# Designing a nanobody against a cyclic-phosphate processing Receiver domain-containing protein

The target is a cyclic-phosphate processing Receiver domain-containing protein: MKIYLDDERQTPPGWIRTYWPDEVIALLEAGGVEQISLDHDLGDDARGTGYDVILWIEEAVALQGFCPPQIHIHSANASAVEKMRAGVQAINRLARDNGCRQPTDNRGH

The starting nanobody, numbered sequentially along its chain: EVQLVESGGGVVQPGGSLRLSCAASGFTFSGSVMYWYRQAAGIERELIASIYEDGSASYVDSVKGRFTISRDNSENTMYLQMNSLRAEDTGLYYCAALIYYRSNPNRASIYWGQGTLVTVSS

Co-folded model of the target and the binder:
Amino acid sequence: MKIYLDDERQTPPGWIRTYWPDEVIALLEAGGVEQISLDHDLGDDARGTGYDVILWIEEAVALQGFCPPQIHIHSANASAVEKMRAGVQAINRLARDNGCRQPTDNRGH
Amino acid sequence: EVQLVESGGGVVQPGGSLRLSCAASGFTFSGSVMYWYRQAAGIERELIASIYEDGSASYVDSVKGRFTISRDNSENTMYLQMNSLRAEDTGLYYCAALIYYRSNPNRASIYWGQGTLVTVSS
């Protein structure tokens, strides 16, 4: 499934709408999430931002061997996008160390 | 204790309809996001529809236009109206709820029902 995290923008066709990071995190824990698309600003920073999802995924990949979904960022907040992209790069690096990539092995498979 | 009890599953021909129900207790139903998941044999459980307390809903592409999720907060019940059923809709259908921890309102988990079987065959 594909999860869209945003408080205002219209949800793209075929995506499941979410409003808060804890909803996305609960769905990620339940499994079957192929892609997520994250806004940063959700209308109440004390309640959370899209960056909280990235932080949770990074920790889950590092400490629990979680295999992350494909992560998109659709925020207009330029400084937030920079830190979120850095987080996604760290997640992808950690996921390769956990063997979460889809290796194409040339040794007779 | 959280309880989610699905009903309404059965055997139906392709093109037919079924209506699933989920009776909920042990939590504040009117404040929870509710889901339908399904699981075909040998496949990971997949979310197919979600509904917020105000009735706003989302669907995956495979069911959009054929299935309708709804809720009745006065009866603590969620529904799935399934129309134009296909063989690939065969599986175990689970009611699920997003429930926040009382001690930490920023943490939530998905709670599951037992499932109701839907078989689409001629």

All structures and binding effects described here are computed, and none has been tested by experiment.

The first variant makes the replacement Y100R in the nanobody's CDR3, and predicted affinity rises. Tyr100 lies against the target's Asp22 and hydrogen bonds to it and to target Arg47. Arg100 instead forms salt bridges with both Asp22 and Glu23 on a target helix. Pairing with these acids probably outweighs the cost of sitting near the positive Arg47. Elsewhere, binder Asn106 gains a hydrogen bond to the backbone of target Ala46, while binder Asp61 loses one to target Gly14. This variant becomes the incumbent, the best design so far and the base for further replacements.

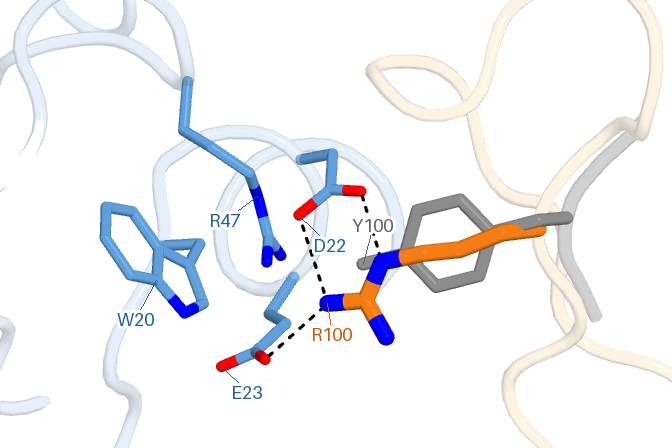
Y100R, with the old side chain in gray, the new one in orange, and target Asp22, Glu23 and Arg47 in blue. Here and below, any dashes link polar atoms that lie close in one sampled model; the discussion ignores those that don't recur across predictions.

Combining S32H with the reversion R100Y gives a poorer predicted binder. Neither serine nor histidine at CDR1 position 32 keeps a steady hold on the target. Tyrosine at 100 gives up the salt bridges to target Asp22 and Glu23, the likelier cause of the decline, and binder Asn106 loses its hydrogen bond.

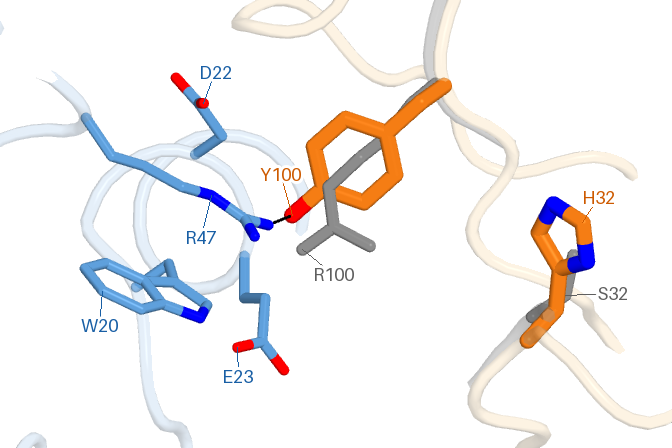
R100Y and S32H, shown with target Trp20, Asp22, Glu23 and Arg47.

With S58M in CDR2, predicted affinity falls. Ser58 rests against target Ile16 and hydrogen bonds to the backbone of target Arg17. Methionine lies along Arg17 but keeps neither interaction, which suggests that a short polar group is worth more here than added nonpolar surface.

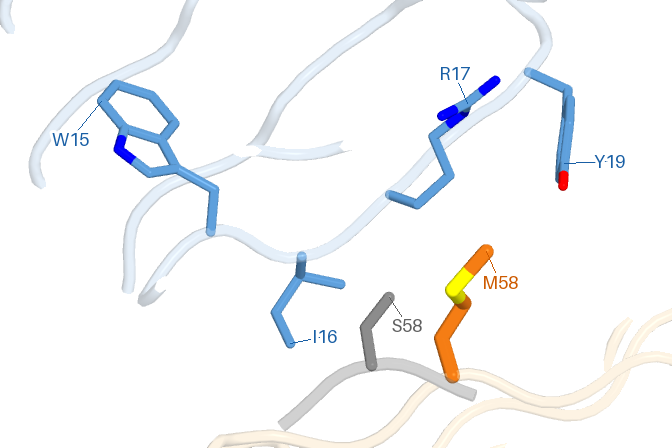
S58M beside target Trp15, Ile16, Arg17 and Tyr19.

The variant carrying Y59H, L98F and N106D is a much poorer predicted binder. Position 59 only grazes the target before and after. Phe98 extends leucine's contact with target Glu23 to Asp22 and Ala26, and binder Tyr35 and Tyr52 gain hydrogen bonds. However, binder Arg100 loses its salt bridge to Glu23, and Asp106 drops the bond to target Ala46. Those losses may outweigh the gains, though no single replacement can be blamed.

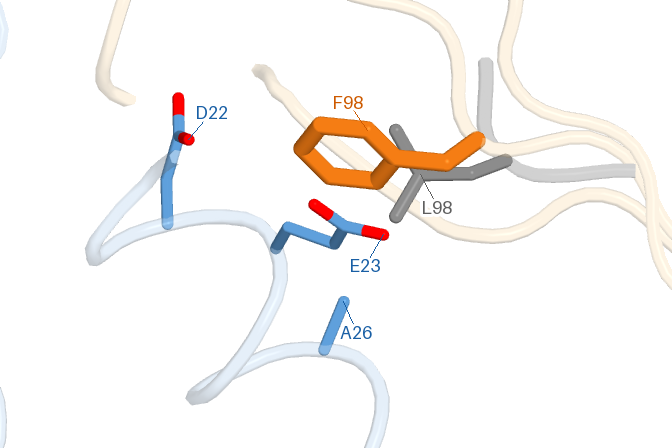
L98F with target Asp22, Glu23 and Ala26.

Predicted affinity falls when R100Y is paired with R102S. Binder position 102 makes no lasting contact in either form. Tyr100 recovers its hydrogen bonds to target Asp22 and Arg47, but these again seem an inadequate substitute for arginine's salt bridges.

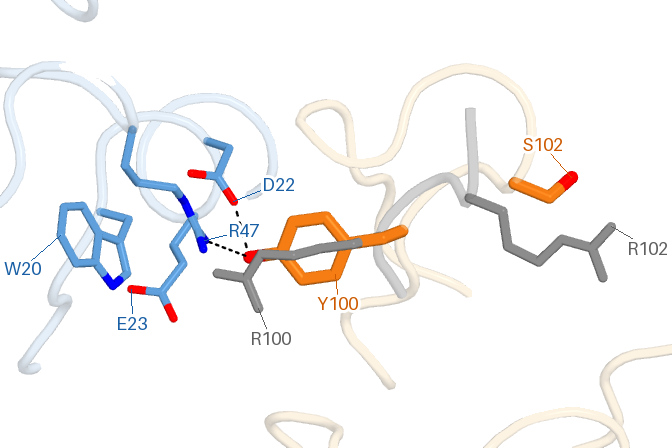
R100Y and R102S, with target Asp22, Glu23 and Arg47 in view.

A108T, a single replacement in CDR3, makes predicted affinity fall sharply. Ala108 sits against target Asp22, and with threonine there the nanobody can no longer be placed reliably on the target. A branched side chain may be too bulky for the spot, but there are no dependable new contacts to confirm this.

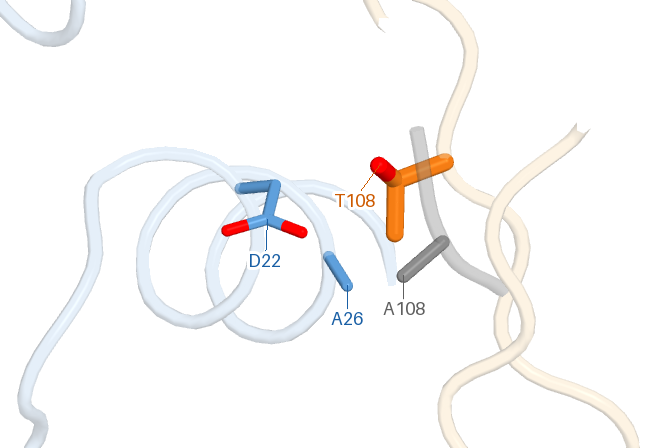
A108T near target Asp22 and Ala26.

Together, Y52M, Y59L and L98R yield a far poorer predicted binder. In the incumbent, Tyr52 of CDR2 touches target Tyr19 and Glu23 and hydrogen bonds to Glu23 and the Arg17 backbone. Binder Leu98 also meets Glu23, while Tyr59 is peripheral. The variant has no trustworthy binding arrangement, so the effects of its replacements cannot be traced.

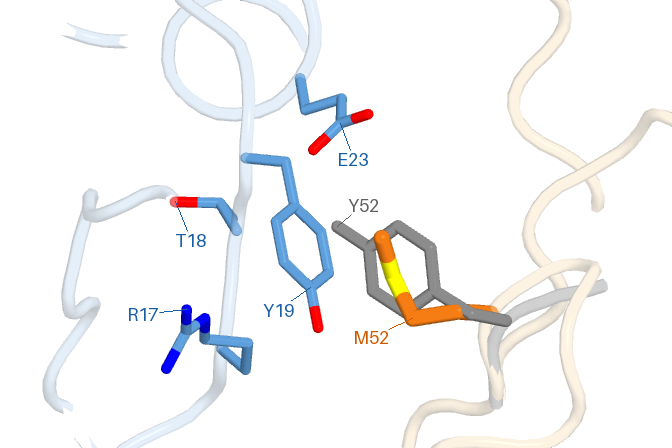
Y52M, with the variant laid onto the earlier design's pose beside target Arg17, Tyr19 and Glu23.

Next come Y35N and Y52R, and predicted affinity falls steeply. Tyr35 in CDR1 had covered target Leu27, and Tyr52 had leaned on target Tyr19. With both binder rings gone, the modeled placement is uncertain. Small, polar asparagine is a poor chemical match for a leucine, although this pair does not isolate its effect.

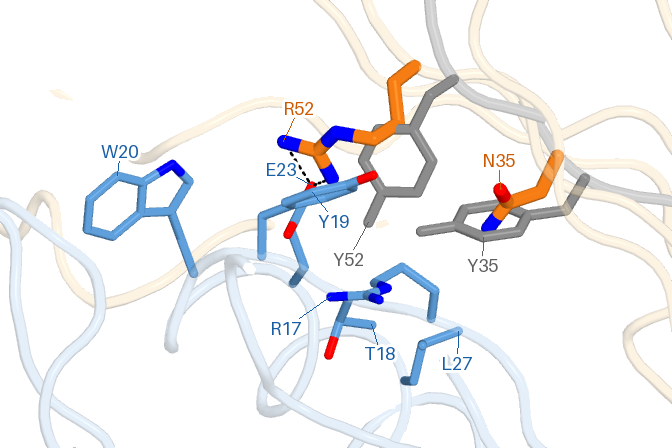
Y52R and Y35N, shown with target Arg17, Tyr19, Glu23 and Leu27.

S58W produces a much poorer predicted binder. Tryptophan still touches target Ile16, but serine's hydrogen bond to the Arg17 backbone disappears, and binder Val60 loses its own contact with Ile16. As with methionine, a large side chain appears ill suited to this place beside the target's strand.

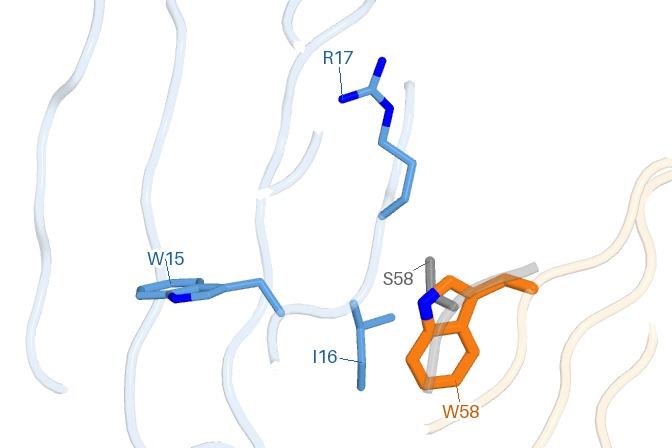
S58W next to target Trp15, Ile16 and Arg17.

When Y59W and A108N arrive together, predicted affinity falls a long way. Tyr59 had only brushed the target, whereas Ala108 had been seated against target Asp22. No reliable complex emerges. The echo of A108T hints at limited room around position 108, though the tryptophan could also contribute.

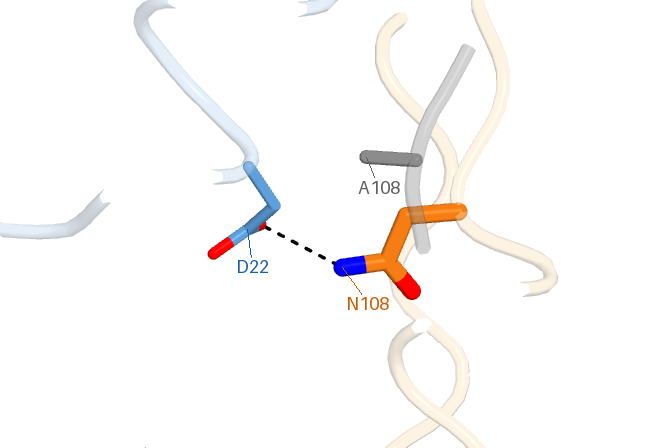
A108N alongside target Asp22.

Y35R alone gives a far poorer predicted binder. It puts a charged, flexible side chain where an aromatic ring met target Leu27, and the nanobody's position becomes uncertain. A reasonable inference is that this hydrophobic patch needs a hydrophobic partner. The incumbent still carries only Y100R.

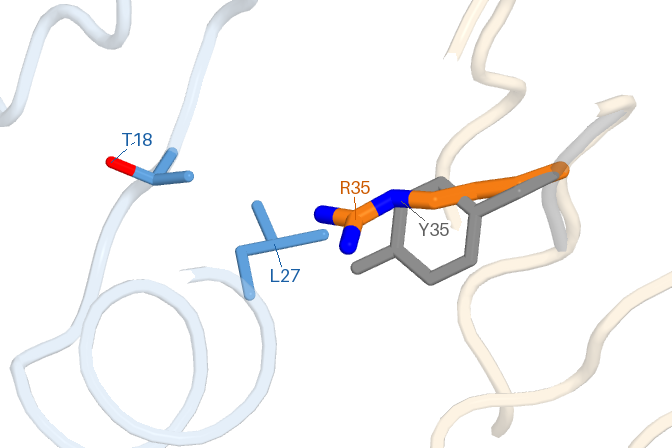
Y35R, with the variant superimposed on the earlier design's pose near target Thr18 and Leu27.

With Y52R and S58D, predicted affinity rises. Arg52 preserves tyrosine's contact with target Tyr19 and its bond to the Arg17 backbone, and turns the hydrogen bond with target Glu23 into a salt bridge. Asp58, short and polar like serine, keeps both the contact with target Ile16 and its own bond to the Arg17 backbone. Binder Val60 and Asn106 lose contacts, for which the new charge pair may compensate. Arg52 also appeared alongside Y35N, so its value evidently depends on its company. Both replacements pass into the new incumbent.

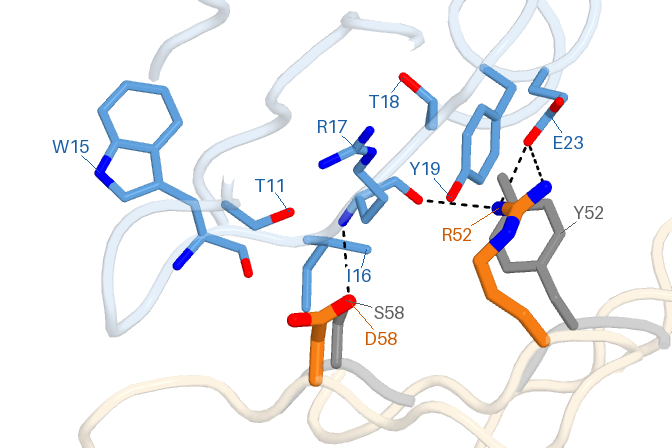
Y52R and S58D among target Ile16, Arg17, Tyr19 and Glu23.

The combination of Y35W, R52F and N106R is a better predicted binder than that incumbent. The larger ring of Trp35 covers target Ala26 as well as Leu27. Phe52 surrenders arginine's salt bridge and hydrogen bond but nestles against target Arg17, Tyr19 and Glu23. Where Asn106 had only skimmed the surface, Arg106 reaches target Leu55 and forms a salt bridge with target Asp52. Nearby, binder Val33 picks up target Glu23, and Asp58 shifts its packing from target Ile16 to Arg17. Broader packing and the new charge pair could both help, but the credit cannot be divided. All three replacements are carried forward.

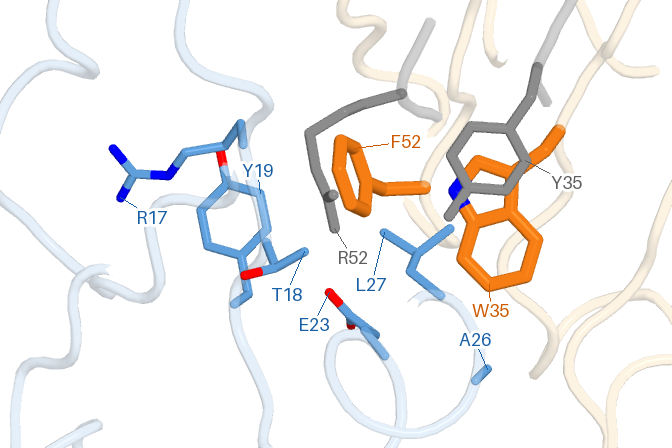
R52F and Y35W with target Arg17, Tyr19, Glu23, Ala26 and Leu27.

Predicted affinity falls with W35F and D58T. The nanobody adopts a different pose, in which Phe35 keeps target Leu27 but trades Ala26 for Met1 and Ile16. Thr58 has no steady contact, so the bond to the target's Arg17 backbone is gone. Being aromatic at 35 and small and polar at 58 is apparently not enough to preserve the fit.

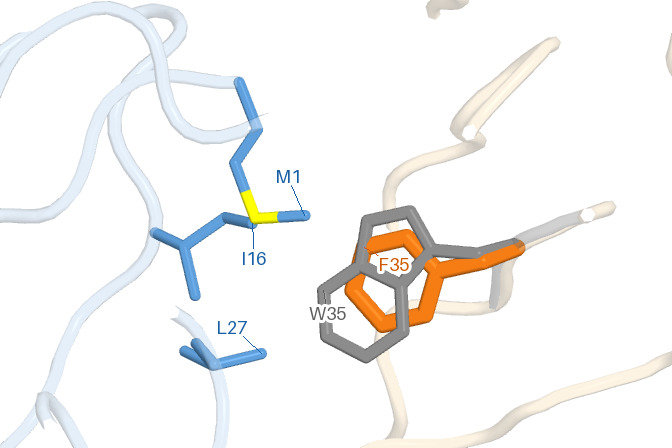
W35F, with the old binder laid onto the new pose beside target Met1, Ile16 and Leu27.

A variant with F52D, P105T and R106W is a much poorer predicted binder. Aspartate at binder position 52 scarcely reaches target Tyr19, where phenylalanine had packed broadly. In CDR3, Pro105 had touched target Gly48 and Asp52, and Arg106 had paired with that same aspartate, but neither successor holds on. Weakening two parts of the interface at once may explain the size of the drop.

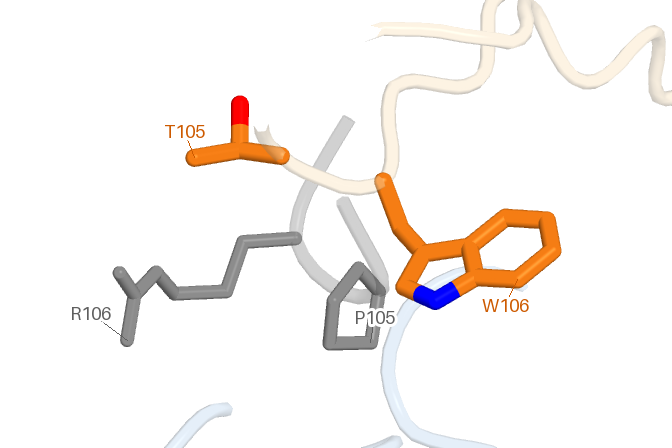
R106W and P105T, with the old binder laid onto the new pose and no target residue close enough to draw.

W35N plus R100K makes predicted affinity fall sharply. Asparagine removes the ring that covered target Ala26 and Leu27. Lysine retains a positive charge but lacks the forked head with which arginine bridged target Asp22 and Glu23. The modeled complex is too uncertain to show which change matters more.

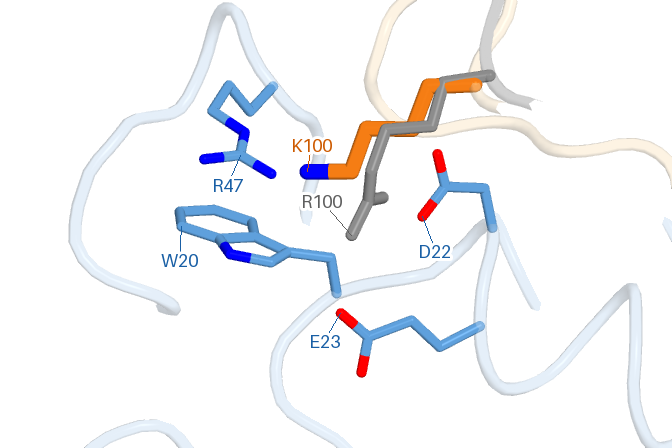
R100K, with the variant overlaid on the earlier design's pose near target Asp22, Glu23 and Arg47.

Introducing F52V, D58N and R106F leaves a far poorer predicted binder. The pose shifts, and Val52 retains only target Tyr19 among phenylalanine's partners. Asn58 touches target Arg17 without bonding to its backbone, while Phe106 meets target Asp52 but cannot pair with its charge. Binder Arg100 also loses its salt bridge to target Glu23, so the damage seems widely spread.

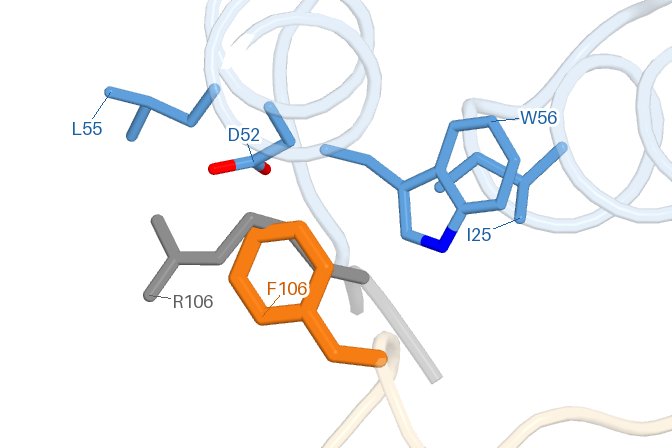
R106F with target Ile25, Asp52, Leu55 and Trp56.

F52Y and R100Y restore two starting residues, and predicted affinity falls steeply. Tyr52 gains a hydrogen bond to the target's Arg17 backbone but leaves Glu23, and Tyr100 hydrogen bonds to target Asp22 in place of the salt bridges. The pose shifts, and binder Pro105 and Arg106 no longer lie against target Asp52. This agrees with the earlier reversions at 100, though F52Y may share the blame.

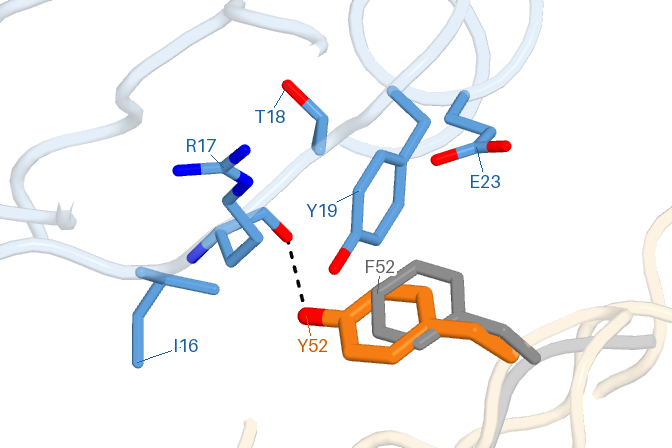
F52Y beside target Arg17, Tyr19 and Glu23.

The best design overall is the incumbent carrying Y35W, Y52F, S58D, Y100R and N106R relative to the start. It is a far better predicted binder than the starting nanobody, and its interface is modeled with confidence.

Its sequence is: EVQLVESGGGVVQPGGSLRLSCAASGFTFSGSVMWWYRQAAGIERELIASIFEDGSADYVDSVKGRFTISRDNSENTMYLQMNSLRAEDTGLYYCAALIRYRSNPRRASIYWGQGTLVTVSS

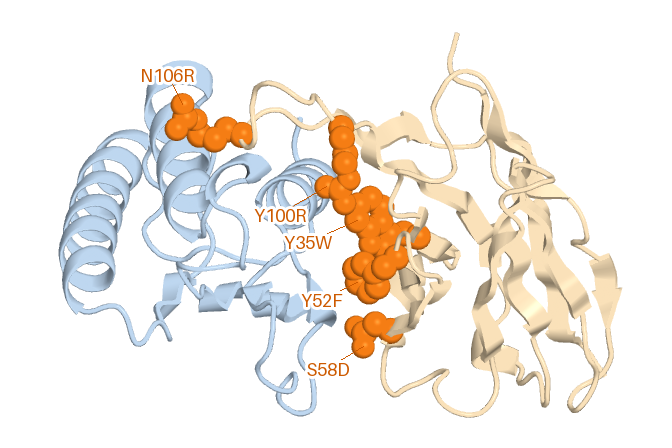
The whole final complex, with the target in pale blue, the binder in pale orange and the side chains that differ from the start as orange spheres.

Against this target, the predictions favor a binder that brings positive charge to the acidic helices and aromatic rings to the surface beside them. The clearest case is arginine at binder position 100, which bridges target Asp22 and Glu23 and raises predicted affinity on its own. Arginine at 106 offers a similar pairing with target Asp52. Tryptophan at 35 covers target Ala26 and Leu27, and phenylalanine at 52 spans target Arg17, Tyr19 and Glu23, although arginine can also serve there. The evidence for Trp35, Phe52 and Arg106 applies to them as a group.

At binder position 58, the models prefer a short polar residue, serine or aspartate, that keeps the hydrogen bond to the target's Arg17 backbone. They also favor leaving alanine at 108. Binder Leu98 and Pro105 complete the CDR3 contacts, while framework Leu47 rests on target Met1 and Ile16, and framework Trp112 on target Ala30.

The predictions argue against bulk at binder position 58, larger side chains at 108, arginine or asparagine at 35, and giving up arginine at 100. A new contact is not sufficient in itself: variants that gain one while losing the salt bridges at 100 or the backbone bond at 58 are consistently poorer predicted binders.